Target, a Dabb family protein from Alphaproteobacteria: MSFRHITLVRFKPELTEAERLAYATAVIALHRDKGREVAAAPNVGSGPNHYDFAATVDFPDEAAFRAYIASPEHKAYVENFGKPMVDQLAVIQQII

Starting nanobody: QVQLQESGGGLVQAGGSLRLSCAASGSVTSSDMMGWYRQAPGKQRELVAVILGDVTNYADSVKGRFTISRDNAKNTVYLQMDSLRPEDTAVYYCNAFNPFANNPSYWGQGTQVTVSS

The two are predicted to dock like this:
């Protein structure tokens, strides 16, 4: 079984396409560097209920997820990507 | 301090190929995101491709035609441009920055790519 963390991101309206691509590239590289299965891509749908970007990251269990939340890599994500780039965030965790 | 030097631009017929190179000096590492941007006359500079580690991303206008790659031993980033079109005509700029630090970004001087029909 895996502990799946899914994040939906709405970017701040002033973010350029270049900044959005940099965000996506950095998020994927960060999790891949730690050996996690990550799938992340921008929204290609349309409509008022769509977010801009989604990331799915699989952890071996909830304890591994909580260790990530407490980790320096998560702090770096919050300081360098979350705070400066994200307007709205929605999250869900699943056991799969 | 980072210095970036582009090369490989030139004149090519539509459908042809070019390979751009960006040699980096100074303290560029695999933790630096490097990318290619372009600016056509009268237009704003736009992103073409980025690379960080082994992760790459592309603007929609070049997907499937351009490939960014990196040789860490040579501290050089490449842009392979295939199936070139006249609308790819622009000055191409190399860029580097560390997305995990609040450092300034660095730009090369640019190299001209001209695609004739």
């Amino acid at each position: 079984m895996s502990f799946r963390h899914i994040t939906l991101v709405r970017f701040k309206p002033e973010l350029t396409e270049a900044e959005r691509l940099a965000y996506a590239t950095a998020v994927i590289a960060l999790h891949r560097d730690k050996g996690r299965e990550v799938a992340a891509a921008p929204n290609v749908g349309s409509g008022p209920n769509h977010y801009d970007f989604a990331a799915t990251v699989d952890f071996p269990d909830e304890a591994a997820f909580r260790a990530y939340i407490a980790s320096p890599e998560h702090k770096a994500y919050v300081e360098n990507f979350g705070k400066p780039m994200v307007d709205q965030l929605a999250v869900i965790q699943q056991i799969i | 301090q980072v210095q970036l030097q582009e090369s490989g631009g030139g004149l090519v017929q539509a459908g042809g190929s070019l390979r751009l190179s960006c040699a980096a000096s100074g303290s560029v590492t695999s933790s630096d995101m490097m990318g290619w941007y372009r600016q056509a006359p009268g237009k704003q500079r736009e992103l073409v491709a980025v690379i960080l580690g082994d992760v790459t991303n592309y603007a929609d206008s070049v997907k499937g035609r351009f490939t960014i790659s990196r040789d860490n031993a040579k501290n050089t980033v490449y842009l392979q441009m295939d199936s070139l079109r006249p609308e790819d005509t622009a000055v191409y700029y190399c860029n580097a920055f560390n997305p995990f630090a609040n450092n300034p970004s660095y730009w090369g001087q640019g190299t001209q790519v001209t695609v004739s029909s």

All structures and binding outcomes described here were predicted by computation, and none was measured in the laboratory.

## Variant 1

Binder Leu52 was swapped to Val and Asn98 to Lys. Leu52, in CDR2, had rested on target Ala26 and Ala29, while Asn98, in CDR3, had no stable partner. On a quick pass, the pair seemed to hurt predicted binding badly. The nanobody could not be placed reliably, leaving no contacts to explain the loss, and the starting design was kept.

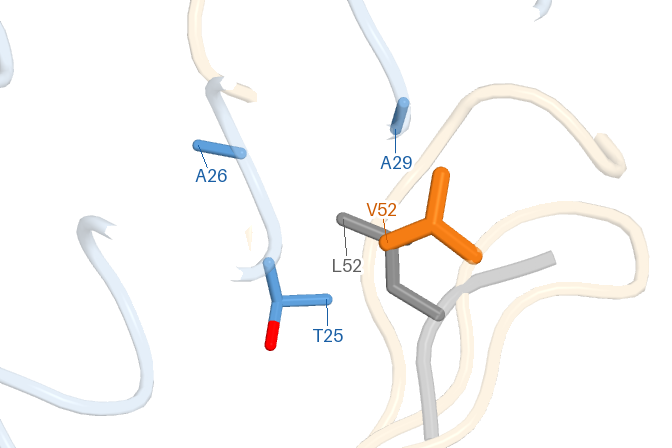
Leu52 to Val, with the old side chain in gray, the new one in orange and target Thr25, Ala26 and Ala29 in blue. Each close-up shows one of several predicted models, with close polar atoms joined by dashes; the text goes by what most predictions agree on, which may be fewer bonds.

## Variant 2

The binder swaps were Asp54 to Gly and Pro99 to Gly. Asp54 (CDR2) had formed a salt bridge with target Arg32, and Pro99 (CDR3) had lain against target Phe81. The main finding was a weaker predicted interaction. No dependable pose emerged; the glycines may have loosened both loops while removing those contacts.

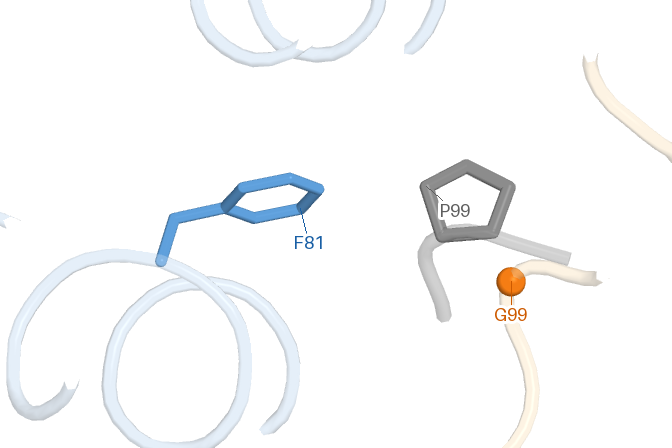
Pro99 to Gly near target Phe81, overlaid on the earlier design's pose.

## Variant 3

Binder Leu52 was swapped to Ala and Asn57 to Asp, both in CDR2. Leu52 had touched target Ala26 and Ala29; Asn57 had touched target Leu21 and hydrogen-bonded to Thr25. Applied to the best design so far, the swaps were predicted to disfavor binding strongly. The placement became uncertain, perhaps because alanine covered less of the target helix or aspartate brought charge against a largely nonpolar surface.

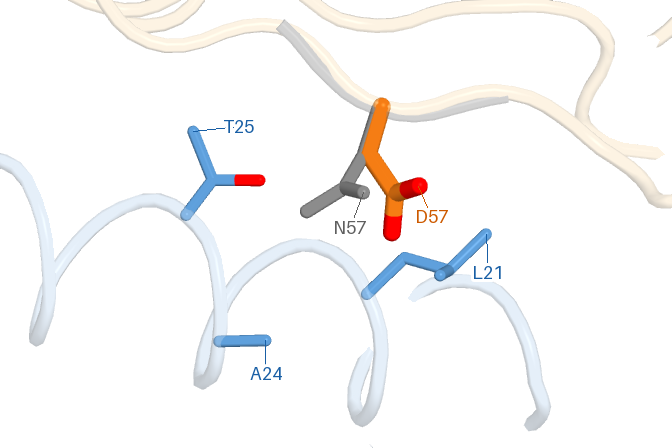
Asn57 to Asp near target Leu21, Ala24 and Thr25, overlaid on the earlier pose.

## Variant 4

This variant combined binder Tyr58 to Ile and Pro99 to Asn. Tyr58 (CDR2) had grazed target Leu21, and Pro99 had met target Phe81. At first look, the swaps appeared to hurt predicted binding. The complex was poorly defined, as in variant 2, possibly because CDR3 had again lost its rigid proline.

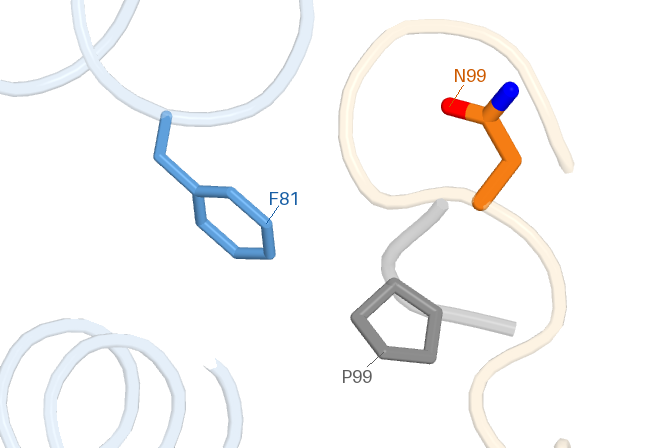
Pro99 to Asn near target Phe81, overlaid on the earlier pose.

## Variant 5

Binder Asp54, the salt-bridge partner of target Arg32, was swapped to Gln, and Tyr58, which skimmed target Leu21, to Leu. The point to note was that the predicted interaction stayed about the same, so the starting design remained. Gln54 made no lasting contact and Leu58 still skimmed Leu21, suggesting that the salt bridge was dispensable.

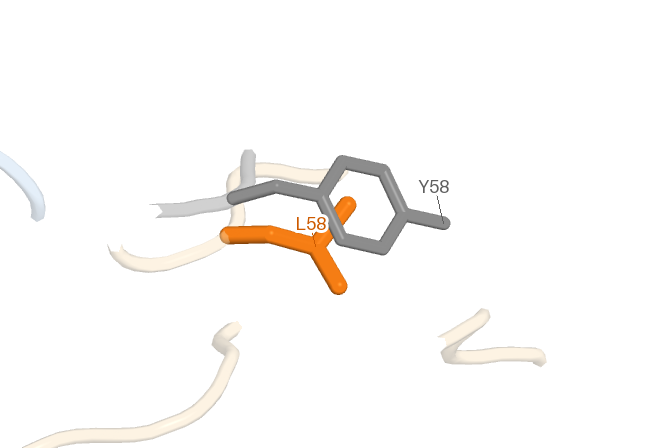
Tyr58 to Leu, with no target residue close enough to draw.

## Variant 6

The binder swaps were Ser30 to Arg in CDR1 and Gly53 to Tyr in CDR2. Neither original residue had engaged the target steadily. Made in the best design so far, they favored predicted binding and were carried forward. Arg30 formed a salt bridge with target Asp33, and Tyr53 settled against target Ala29 and Asp33. Extending the interface along the helix probably helped, though neither swap was tested alone.

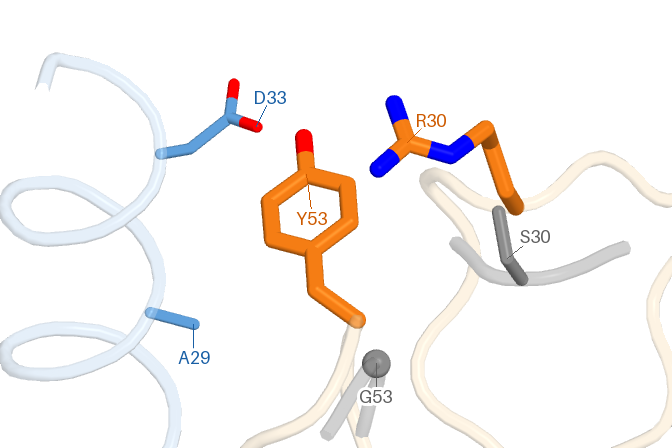
Gly53 to Tyr and Ser30 to Arg, with target Ala29 and Asp33.

## Variant 7

Binder Val28 was swapped to Ile and Asn98 to Lys. Val28 (CDR1) had no stable partner, and Asn98 had brushed target Asn80. In brief, the pair seemed to hurt predicted binding severely. No reliable pose was found, and the sparse earlier contacts did not explain why.

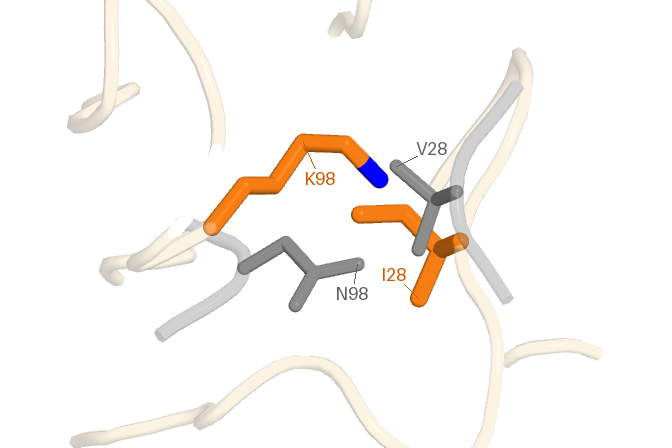
Asn98 to Lys and Val28 to Ile, with no target residue within drawing range.

## Variant 8

This variant combined binder Leu52 to Tyr and Tyr53 to Phe. Both old residues had touched target Ala29, and Tyr53 also Asp33. The central result was a weakened interaction in the model. Tyr52 covered target Thr25, Ala26 and Ala29, and binder Phe100 gained target Tyr77, but Phe53 only grazed Ala29 and Asp33. The bulkier residue 52 may have displaced its neighbor, or the lost hydroxyl at 53 may have mattered.

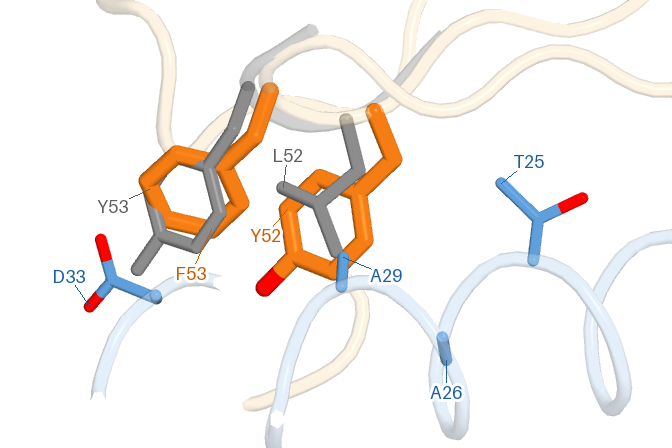
Leu52 to Tyr and Tyr53 to Phe, with target Thr25, Ala26, Ala29 and Asp33.

## Variant 9

Binder Val28, which lacked a steady contact, was swapped to Ile, and Leu52, which rested on target Ala29, to Val. Applied to the best design so far, the pair favored predicted binding and was kept. Ile28 remained unengaged, while Val52 touched target Thr25 and Ala29. Binder Tyr53 gained a hydrogen bond to target Asp33, Asn57 gained packing against target Thr25 as Met33 lost it, and Phe97 reached target Asn80. The smaller valine may have let CDR2 sit closer in this setting, although each swap had earlier fared poorly alongside Lys98.

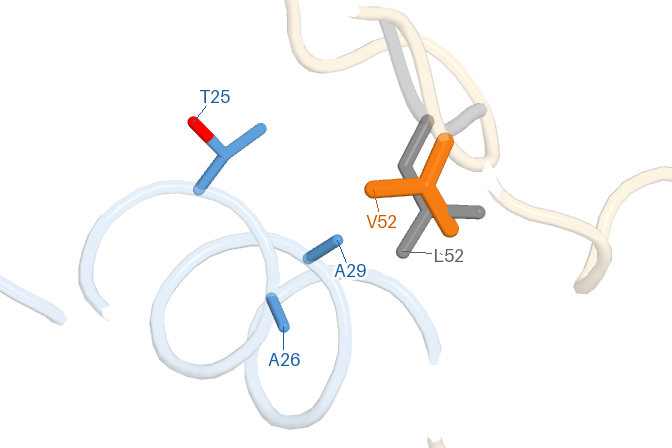
Leu52 to Val, with target Thr25, Ala26 and Ala29.

## Variant 10

The binder's CDR3 received Phe97 to Trp and Pro99 to Lys. Phe97 had touched target Asn80 and Phe81; Pro99 had touched target Ala26 and Phe81, with a backbone hydrogen bond to Asn80. On a quick pass, predicted binding seemed to suffer greatly. The pose became unreliable, plausibly because this snug patch could not accommodate a larger ring or a flexible, charged replacement for proline.

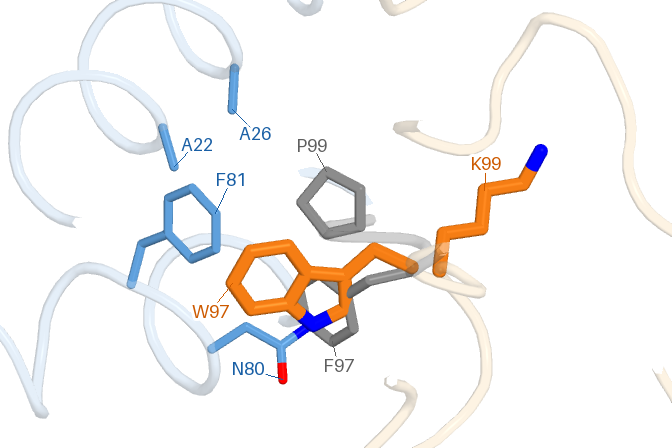
Pro99 to Lys and Phe97 to Trp near target Ala22, Ala26, Asn80 and Phe81, overlaid on the earlier pose.

## Variant 11

Binder Tyr53 was swapped to Arg and Phe100 to His. Tyr53 had lain on target Ala29 and Asp33, hydrogen-bonding to the latter; Phe100 (CDR3) had spanned target Ala26, Leu30, Glu73 and Tyr77. The thing to know was that the predicted interaction weakened sharply. No trustworthy placement remained. Histidine may have been too small and polar for the site between the helices, and arginine a poor substitute for a ring.

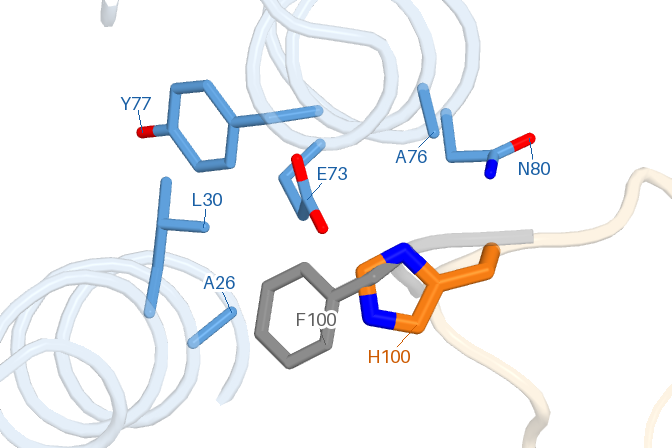
Phe100 to His, with target Ala26, Leu30, Glu73, Ala76, Tyr77 and Asn80.

## Variant 12

The binder swaps were Val50 to Phe and Phe100 to Met. Val50 (CDR2) had met target Thr25, and Phe100 had bridged the two target helices. Introduced into the best design so far, they strongly disfavored computed binding. The complex was again ill defined, consistent with crowding at position 50, loss of the flat ring at 100, or both.

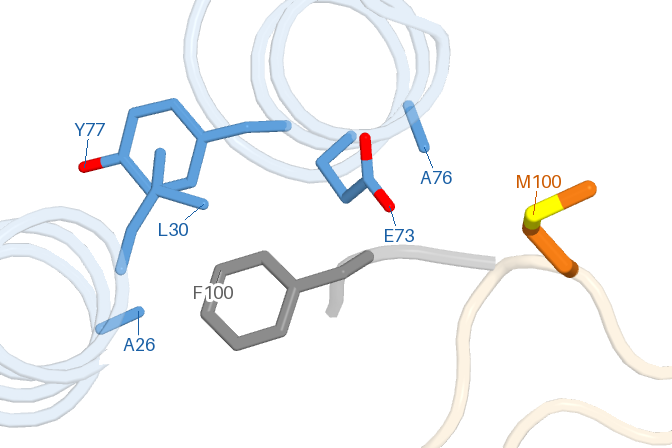
Phe100 to Met near target Ala26, Leu30, Glu73, Ala76 and Tyr77, overlaid on the earlier pose.

## Variant 13

Binder Asp32 (CDR1) was swapped to Asn and Asn103 (CDR3) to Ser. Neither had contacted the target consistently. At first look, the pair seemed to help predicted binding, and it was carried forward. The new residues found no steady partners either, and binder Phe97 lost target Asn80, so the contacts did not explain the gain.

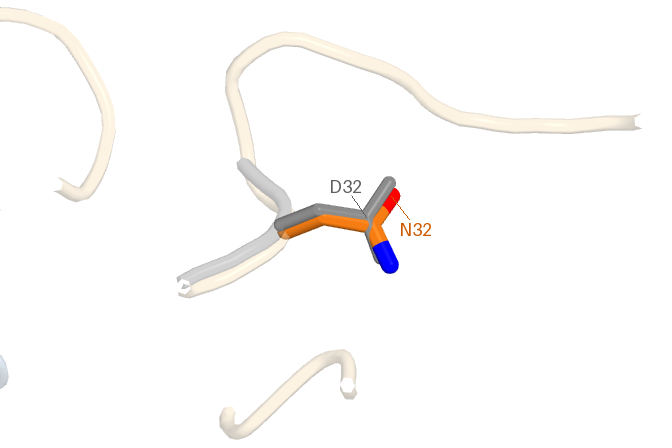
Asp32 to Asn, with no target residue near enough to show.

## Variant 14

This variant combined binder Tyr53 to Phe and Asn57 to Leu. Besides packing along the helix, the old residues had hydrogen-bonded to target Asp33 and Thr25, respectively. The main finding was a much weaker predicted interaction. The pose shifted, with Phe53 on target Ala29 and Asp33 and Leu57 on target Leu21, Ala24 and Thr25. Both hydrogen bonds were gone, and nonpolar packing apparently did not compensate.

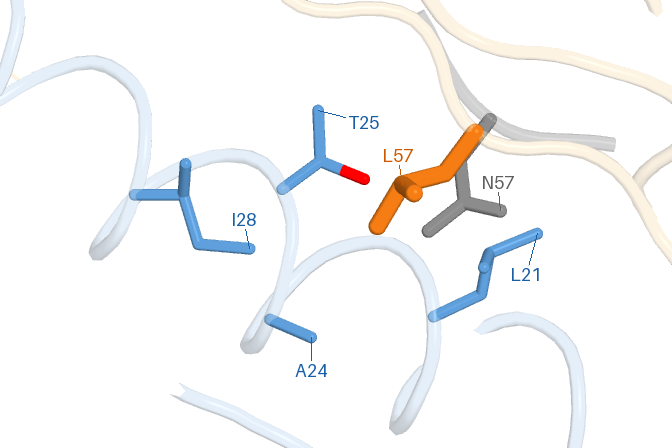
Asn57 to Leu, with target Leu21, Ala24, Thr25 and Ile28.

## Variant 15

Binder Arg30, salt-bridged to target Asp33, was swapped to Ser, and Phe97, which leaned on target Phe81, to Val. Applied to the best design so far, the swaps disfavored predicted binding. Neither shorter side chain held a target contact, and binder Phe100 lost target Glu73. Lost aromatic packing was a plausible cause, though its effect could not be separated from that of the salt bridge.

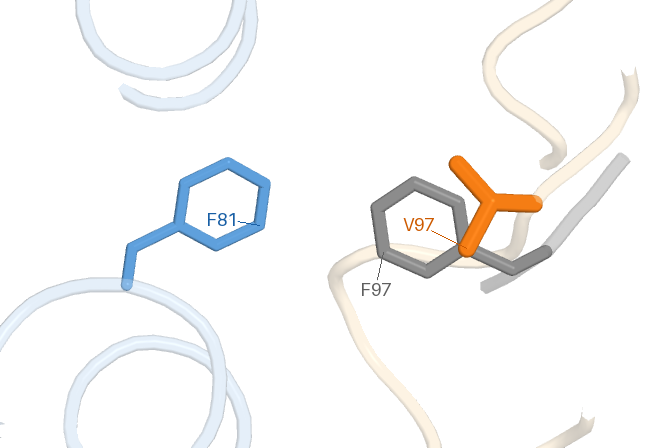
Phe97 to Val, with target Phe81.

## Variant 16

The binder swaps were Arg30 to Lys and Asn98 to Lys. Arg30 had paired with target Asp33, and Asn98 had brushed target Asn80. In brief, they seemed to help predicted binding, and both were kept. Lys30 made no salt bridge, and Lys98 still only brushed Asn80. Packing was redistributed: for example, binder Phe100 gained target Ala29, and binder Met33 regained target Thr25 as Val52 and Val55 left it. These shifts offered no clear explanation, and the contrast with variants 1 and 7 suggested that the effect of Lys98 depended on the surrounding sequence.

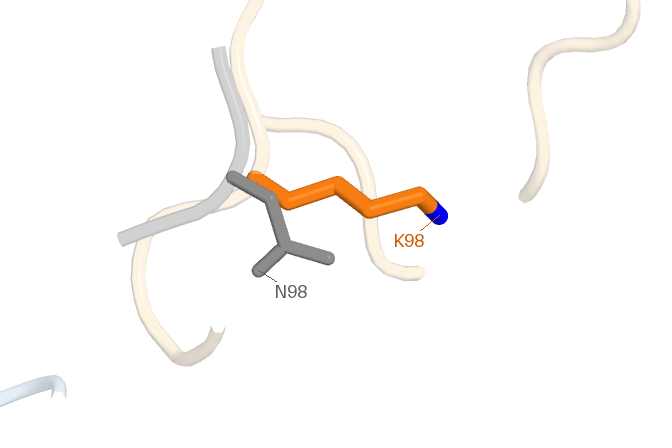
Asn98 to Lys, with no target residue close enough to draw.

## Variant 17

Binder Lys98, which grazed target Asn80, was swapped to Asn, and Ser105, a CDR3 residue without a stable partner, to Pro. The point to note was a greatly weakened predicted interaction. Contacts at both positions were unchanged, but binder Phe100 lost target Tyr77, while Val52 and Val55 returned to target Thr25. Proline may have distorted the loop, although the reversion at 98 could also have contributed.

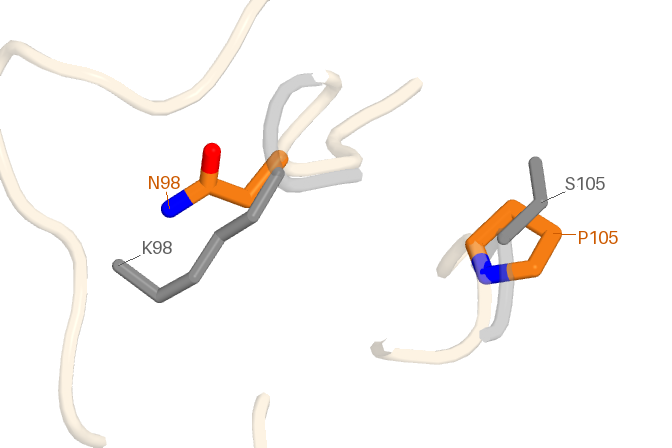
Lys98 to Asn and Ser105 to Pro, with no target residue within drawing range.

## Variant 18

Binder Tyr53 was swapped to Lys and Ala101 to Ser. Tyr53 had covered target Ala29 and hydrogen-bonded to Asp33; Ala101 (CDR3) had made a backbone hydrogen bond to target Asn80. Made in the best design so far, the swaps heavily disfavored predicted binding. Lys53 formed a salt bridge with Asp33 but left Ala29, Ser101 scarcely reached Asn80, and binder Phe97 lost target Phe81. The new charge pair apparently could not offset the lost packing and hydrogen bonds.

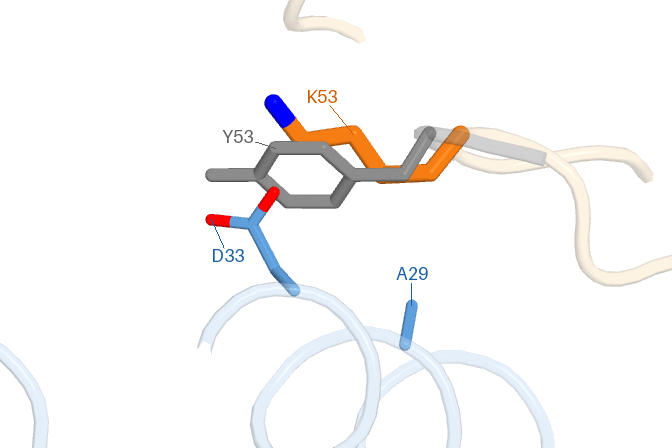
Tyr53 to Lys, with target Ala29 and Asp33.

## Final design

The best design overall was variant 16, predicted to bind far better than the starting nanobody, with a confidently modelled interface. It carried Val28 to Ile, Ser30 to Lys, Asp32 to Asn, Leu52 to Val, Gly53 to Tyr, Asn98 to Lys and Asn103 to Ser.

Final sequence: QVQLQESGGGLVQAGGSLRLSCAASGSITKSNMMGWYRQAPGKQRELVAVIVYDVTNYADSVKGRFTISRDNAKNTVYLQMDSLRPEDTAVYYCNAFKPFANSPSYWGQGTQVTVSS

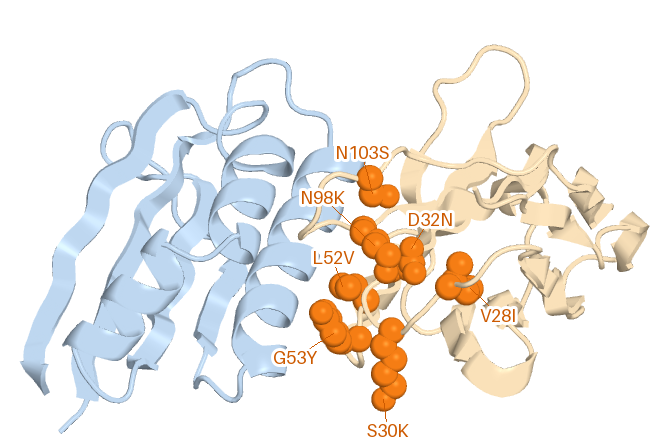
The whole final complex, with the target in pale blue, the binder in pale orange and side chains that differ from the start as orange spheres.

The predictions favored modest nonpolar side chains along the alanine-rich target helix from Ala18 to Asp33, supplied by binder Met33, framework Leu47, Val50, Val52 and Val55. They also favored residues that both pack and hydrogen-bond: binder Tyr53 at target Asp33, and binder Asn57 at target Thr25. In CDR3, they favored aromatic Phe100 between the helices, Phe97 and Pro99 against target Phe81, and backbone hydrogen bonds linking Pro99 and Ala101 to target Asn80. The final interface had no salt bridge.

Changes to avoid, on these predictions, included large rings at binder positions 50 and 52, charge or loss of hydrogen bonding at 53 and 57, replacement of Phe97, Pro99 or Phe100, and possibly proline at 105. Because every variant carried two swaps, each single-position preference remained an inference.